# Shaping a minibinder against a bacterial DUF721 protein

A lone tyrosine sits near the end of a helical stretch, rich in leucine and isoleucine, that opens this bacterial DUF721 domain-containing protein. A 93-residue minibinder is modelled against that stretch. Nothing here was measured: every structure and outcome comes from a computer prediction.

Target: MKQLGEIIRATLKELGIEKPIQQYEALVVWPKVAGEKIAAVTEPRHIINGKLFIKVHNAAWRNELIFHRSELIRKMNQQIGRTVVREIILI

Starting binder: SEELFERFLREFWEEHPEFKRIIGRNYHRMITSGPNSEENRKIAKAFIALINGDGEGGDAAFNEIFSDDELDALEKALKPLKKKKKEYEKLQQ

The predicted pose of the binder on its target:
């Protein structure tokens, strides 16, 4: 229902949560973009001002992911359709 | 116009305070369920579809975000809107 959707969107703005929801999309798409192997050893934790924090449970993969951050950022933003992720922080 | 829509929204929120409450509760549910859970991903995708104005995705989003009781409350709040929308449109001329 388009009228309900317009009112919900306006209400999200009034509550101040529209932008956080839009950034939250990065957490949702991470497993698809990263692929099965990387998703199995990582956990998206949160996103703050374009900084996506990813916990990496495996030291070898942590070292490997450092070199793939720019590509992952590009793929994330392509999947989202907007520039949401500016940085990936491995924790 | 933008001014008339804002007046409509403020009257609507005053008349139906449960609207903000239901949305806020479900946003809180989304952010506390964990980013890797299946439920979290469904709720987040549904909110994103609502924000982006996706037609078919938006309709499915209501079922993913809101309980049957919440949907009933939201729909009851919206029933008189057809009359009020027509009244606001007359004011724009």

Each candidate carries substitutions in the binder and is compared with the current lead, initially the starting design.

## Around the target's first helix

Leucine 50 to tyrosine is predicted to be neutral, so the current lead stays. In the binder's third helix, Leu50 rests on target Ile8. The ring keeps that contact and reaches target Gly5, but binder Phe66 loses Ile8, so gains and losses may cancel.

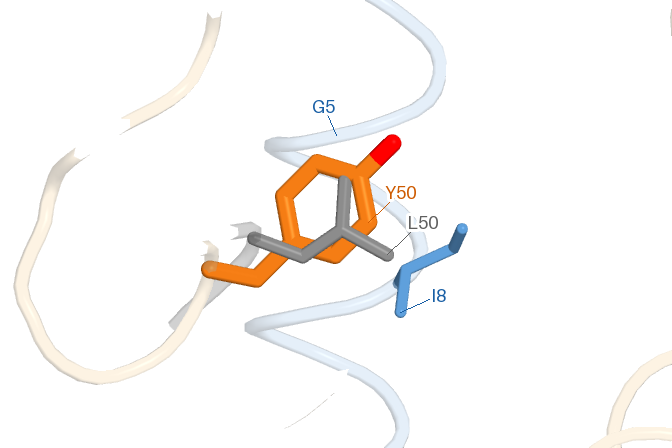
Leucine 50 to tyrosine near target Gly5 and Ile8, with the old side chain gray, the new one orange and target residues blue. Here and below, any dashes link polar atoms that lie close in one sampled model; the discussion ignores those that don't recur across predictions.

Phenylalanine 8 to glutamate with phenylalanine 19 to tyrosine is predicted to be deleterious. Position 8 has no steady contact either way. Phe19, in helix 2, covers target Leu4, Ile7, Ile8 and Thr11, all of which Tyr19 loses. A hydroxyl may suit this greasy patch poorly, though the glutamate could also contribute.

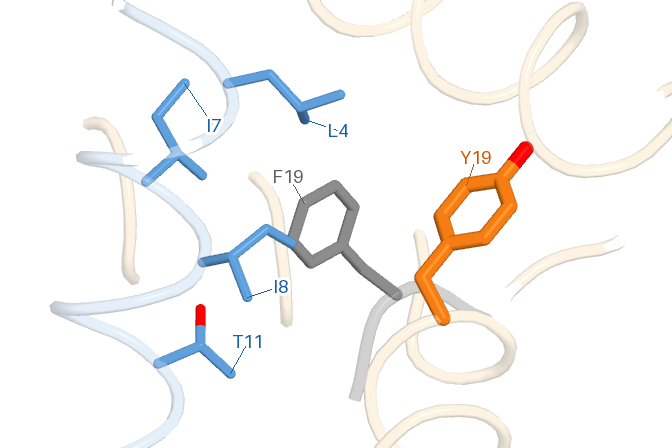
Phenylalanine 19 to tyrosine beside target Leu4, Ile7, Ile8 and Thr11.

## The Tyr24 region and the central face

Tyrosine 27 to glutamate plus asparagine 40 to tyrosine is predicted to be strongly deleterious. Binder Tyr27 lies against target Ile17 and Ile21, while Asn40 hydrogen-bonds to target Tyr24. The candidate has no reliable pose; either a charge beside the isoleucines or a bulky ring beside Tyr24 could be responsible.

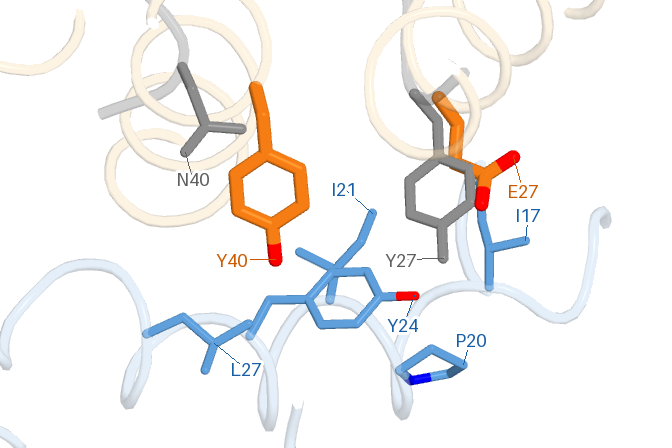
Tyrosine 27 to glutamate and asparagine 40 to tyrosine near target Ile17, Ile21 and Tyr24.

Combining glycine 34 to methionine with isoleucine 48 to arginine is predicted to be deleterious. Loop residue Gly34 grazes target Tyr24, and methionine finds no steady partner. Arg48 keeps isoleucine's contact with target Glu25 and adds a salt bridge. That pairing is not enough, perhaps because the loop needs glycine's flexibility.

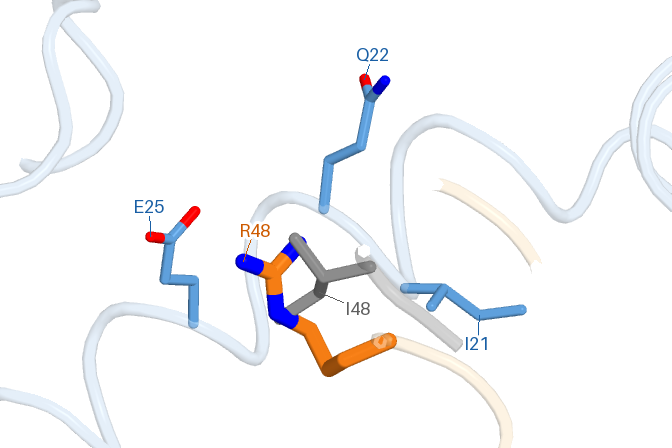
Isoleucine 48 to arginine near target Ile21, Gln22 and Glu25.

Phenylalanine 12 to lysine and phenylalanine 62 to tyrosine are together predicted to be deleterious. In helix 1, Lys12 gives up the ring's contact with target Ile7. In helix 4, Tyr62 gains a hydrogen bond to the target's Gly5 backbone, but binder Phe19 loses target Leu4 and Ile8. Lost hydrophobic packing plausibly outweighs the new bond.

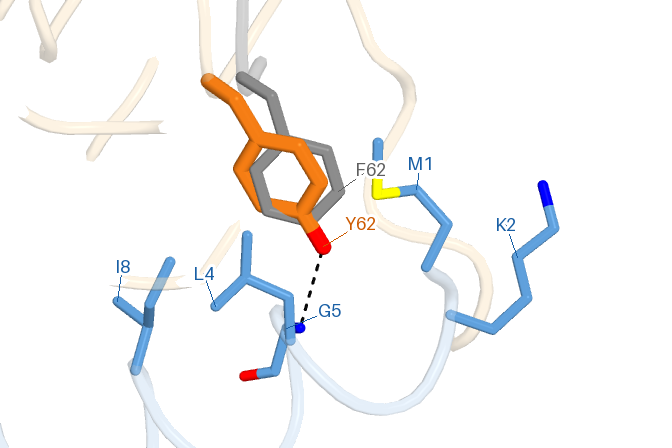
Phenylalanine 62 to tyrosine near target Leu4, Gly5 and Ile8.

On its own, phenylalanine 47 to methionine is predicted to be deleterious. Both side chains reach from helix 3 to target Leu12 and Ile21, so the contacts do not explain the result. A rigid ring may fill the space better than a flexible chain.

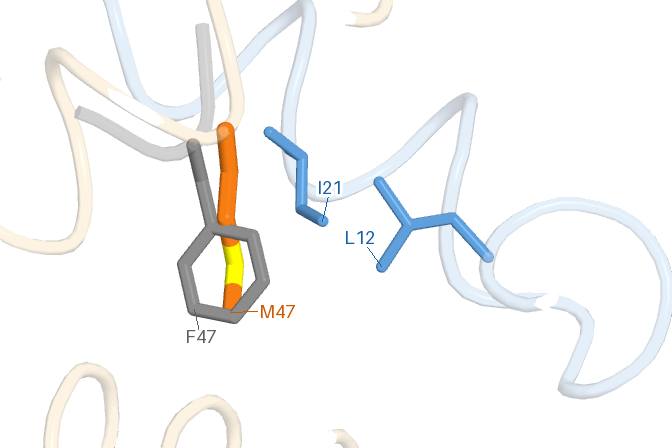
Phenylalanine 47 to methionine against target Leu12 and Ile21.

Phenylalanine 12 to glutamine with asparagine 40 to tyrosine is predicted to be strongly deleterious. The pair replaces side chains that touch target Ile7 and Tyr24, and no dependable pose emerges. Both candidates carrying Tyr40 have now ended this way, casting suspicion on it.

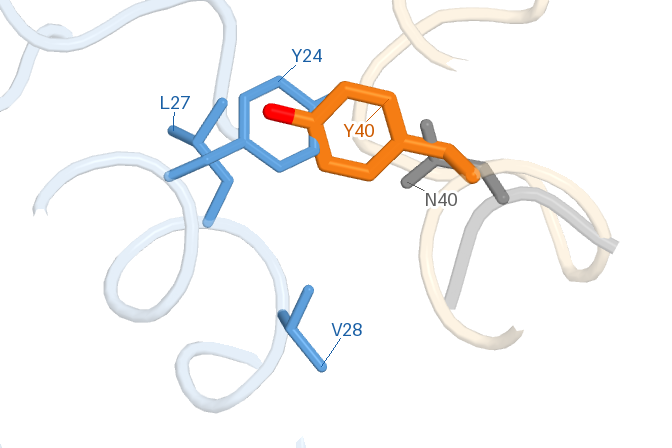
Asparagine 40 to tyrosine near target Tyr24, Leu27 and Val28, with the variant laid onto the earlier design's pose.

Alone, phenylalanine 12 to glutamine is predicted to be deleterious, though less severely. Like lysine, glutamine loses target Ile7, and binder Phe19 again loses Leu4 and Ile8. Phe12 therefore seems to support its neighbour's packing, and the preceding candidate's extra damage points to Tyr40.

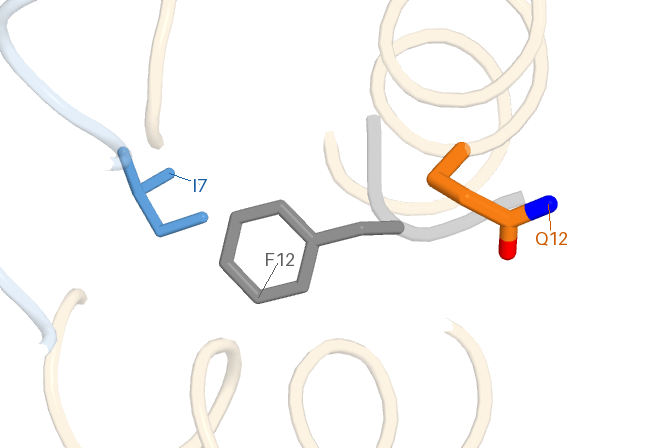
Phenylalanine 12 to glutamine beside target Ile7.

## The target's amino-terminal end

Asparagine 63 to arginine with leucine 78 to methionine is predicted to be beneficial, and this candidate becomes the current lead. Arg63 only brushes target Met1, where asparagine had no steady contact. In helix 5, Leu78 touches target Leu4, whereas the longer methionine also reaches Gln3 and Ile7. That wider coverage is the likelier explanation, although neither substitution is tested alone.

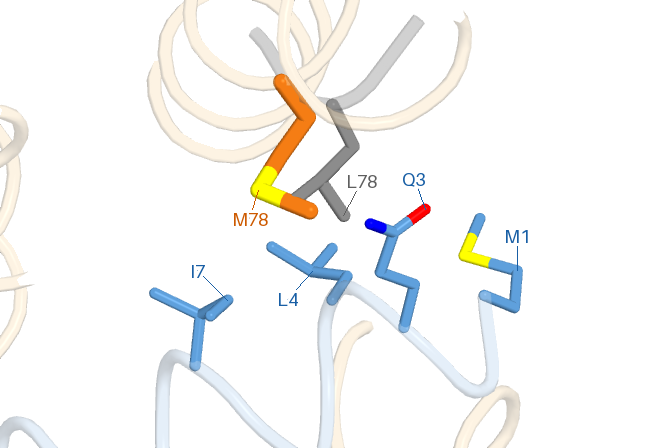
Leucine 78 to methionine among target Met1, Gln3, Leu4 and Ile7.

Methionine 30 to isoleucine plus lysine 85 to asparagine is predicted to be deleterious. Ile30, in helix 2, makes a backbone hydrogen bond with target Tyr24 but lacks methionine's packing against it. Asn85 loses lysine's contact with target Gln3 and its salt bridge to Glu6. Either loss could matter.

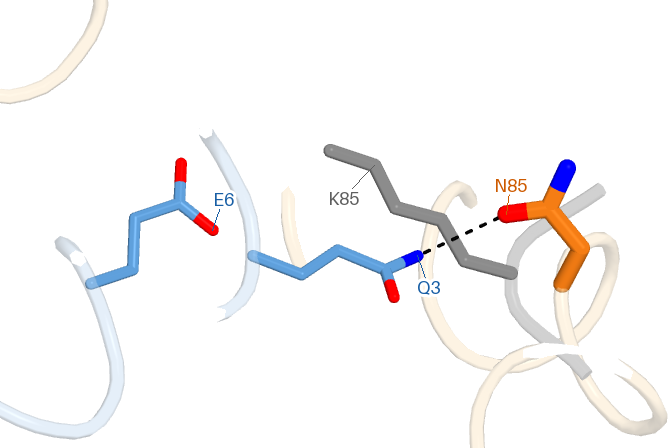
Lysine 85 to asparagine near target Gln3 and Glu6.

## The face around Ile21

Pairing tyrosine 27 to tryptophan with isoleucine 48 to asparagine is predicted to be deleterious. The larger ring adds contacts with target Pro20 and Tyr24. Asn48 trades packing on target Glu25 and Val28 for contact with Ile21 and hydrogen bonds to its backbone and to Arg82. The binder's loop meanwhile loses target Glu43 and Arg45, so these local gains may come at a cost to the wider fit.

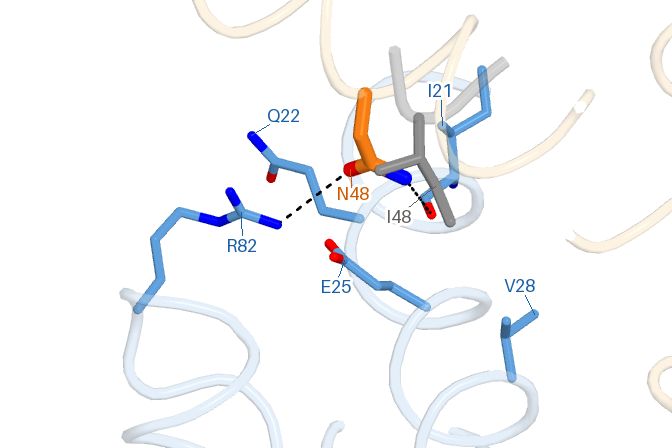
Isoleucine 48 to asparagine near target Ile21, Glu25, Val28 and Arg82.

Isoleucine 51 to valine is predicted to be beneficial and joins the current lead. Valine keeps target Glu18, Ile21 and Gln22, releases Leu12, and makes a backbone hydrogen bond with Arg9. Neighbouring binder Asn52 gains a hydrogen bond to target Glu25. The smaller side chain may let helix 3 settle more comfortably.

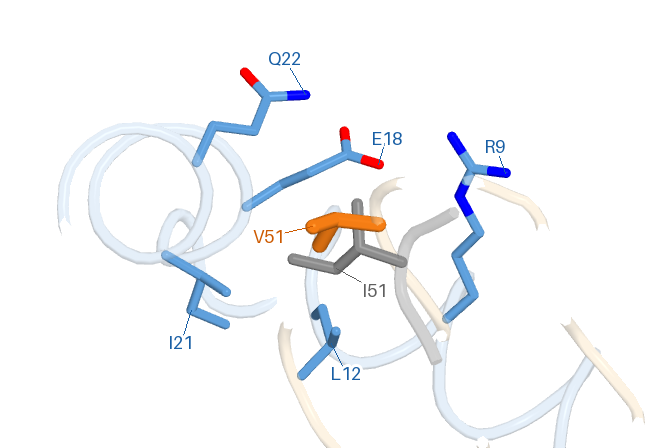
Isoleucine 51 to valine among target Arg9, Leu12, Glu18, Ile21 and Gln22.

## The rim and the first helix again

Glutamate 89 to methionine is predicted to be neutral and is not kept. Neither side chain, near the end of helix 5, steadily touches the target.

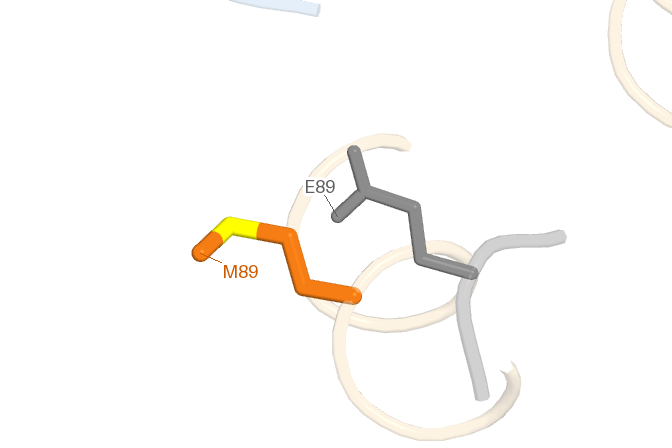
Glutamate 89 to methionine, with the old binder laid onto the new pose and no target residue close enough to draw.

Methionine 30 to alanine with aspartate 59 to isoleucine is predicted to be strongly deleterious. Ile59 packs against target Leu4 and Gly5, which aspartate only skims. Ala30, however, hardly reaches target Tyr24; binder Asn40 loses its hydrogen bond there, and Pro35 loses target Leu27 and Arg45. Shortening Met30 probably loosens this region, though an effect of Ile59 cannot be excluded.

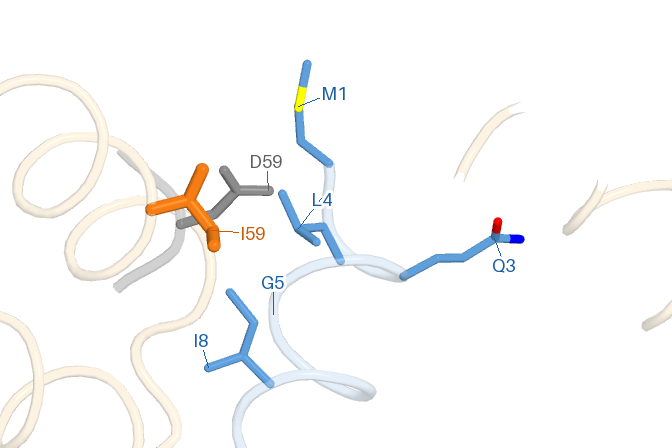
Aspartate 59 to isoleucine near target Leu4, Gly5 and Ile8.

Lysine 85 to serine is predicted to be neutral, leaving the current lead unchanged. Lys85 has no steady contact in this lead, and serine merely grazes target Gln3. The earlier salt bridge appears dispensable, which hints that Ile30 was the costlier partner of Asn85.

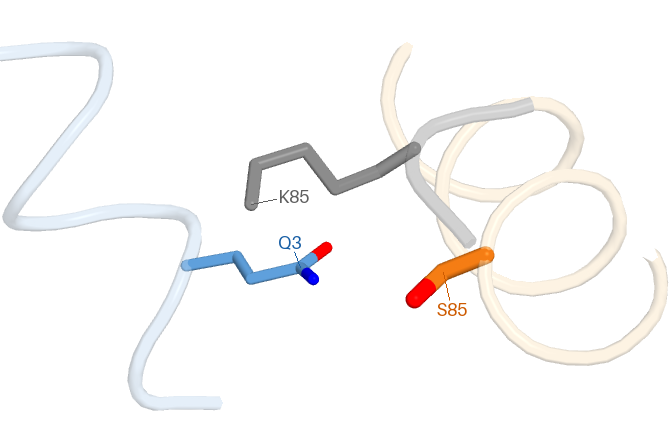
Lysine 85 to serine near target Gln3, with the old binder laid onto the new pose.

Leucine 50 to isoleucine together with glycine 55 to glutamate is predicted to be beneficial, and both enter the current lead. Ile50 keeps target Gly5 and Ile8 and adds packing on Arg9 and Leu12, although leucine's backbone bond with Arg9 disappears. Where glycine only brushes target Gly5, Glu55 packs on Gly5 and Glu6, despite the like charges. Broader packing may explain the gain, but the credit cannot be divided.

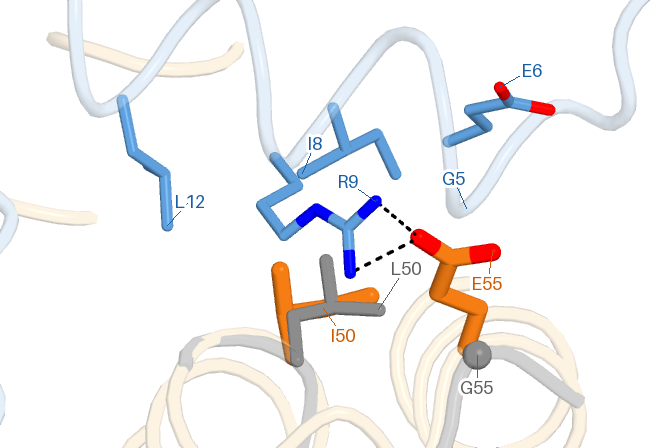
Leucine 50 to isoleucine and glycine 55 to glutamate along target Gly5, Glu6, Ile8, Arg9 and Leu12.

Phenylalanine 5 to tyrosine plus leucine 81 to phenylalanine is predicted to be neutral and is set aside. Tyr5 turns a glancing contact with target Glu6 into a hydrogen bond, which may gain little in competition with water. Phe81 covers target Ile7 just as leucine does.

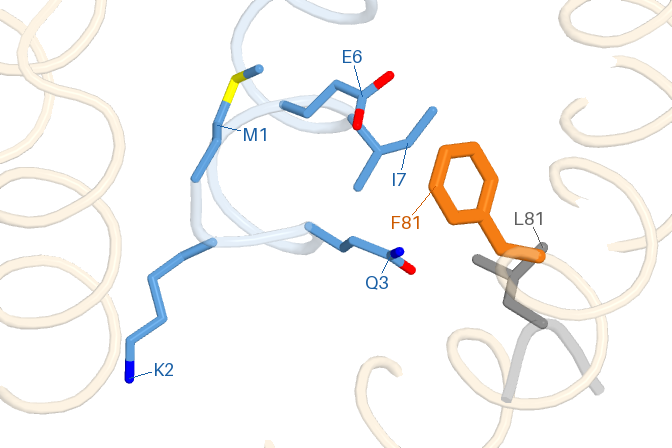
Leucine 81 to phenylalanine near target Gln3, Glu6 and Ile7.

Tryptophan 13 to tyrosine with proline 80 to alanine is predicted to be neutral, so the current lead stands. Tyr13 loses target Ala10 but still packs on Thr11 and Glu14 and hydrogen-bonds to Thr11, now also to its backbone. Either polar aromatic seems to serve. Position 80 has no steady contact before or after.

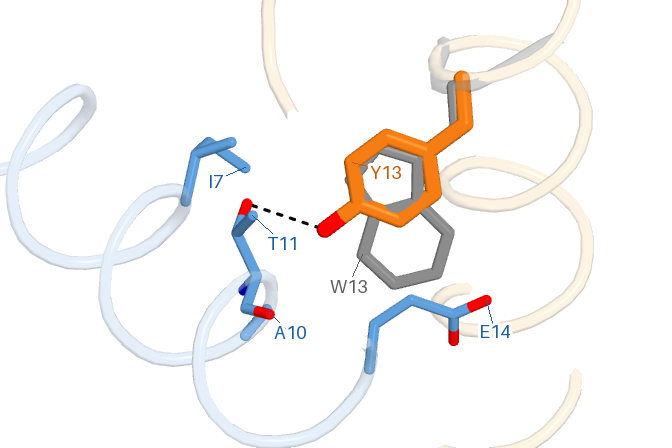
Tryptophan 13 to tyrosine beside target Ile7, Ala10, Thr11 and Glu14.

## The complete interface

The best design carries Ile50, Val51, Glu55, Arg63 and Met78. It is predicted to be far better than the start, with a confidently modelled interface.

Final binder: SEELFERFLREFWEEHPEFKRIIGRNYHRMITSGPNSEENRKIAKAFIAIVNGDEEGGDAAFREIFSDDELDALEKAMKPLKKKKKEYEKLQQ

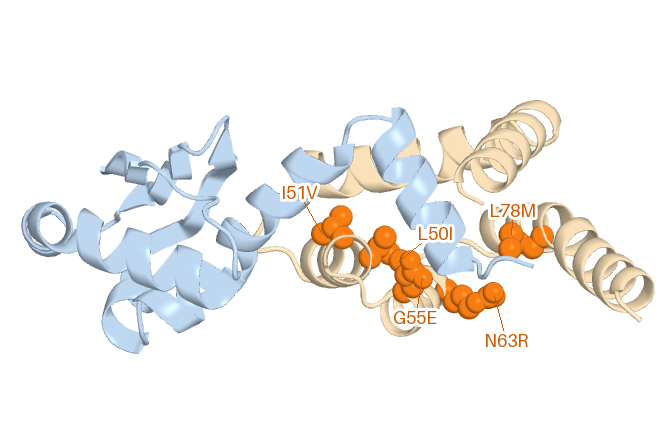
The final complex, with the target pale blue, the binder pale orange and side chains that differ from the start as orange spheres.

The predictions favor hydrophobic cover for target Leu4, Ile7, Ile8, Leu12 and Ile21: phenylalanines at binder positions 12, 19 and 47, with Met78, Ile50 and the compact Val51 alongside. Target Thr11 suits a hydrogen-bonding aromatic at binder position 13. Target Tyr24 appears to want the long Met30 and the small, polar Asn40.

The models argue against polar replacements for Phe12 and, less directly, against bulk at position 40, shortening Met30, or trading packing for an extra hydrogen bond or salt bridge. Binder positions 80, 85 and 89 appear to offer little.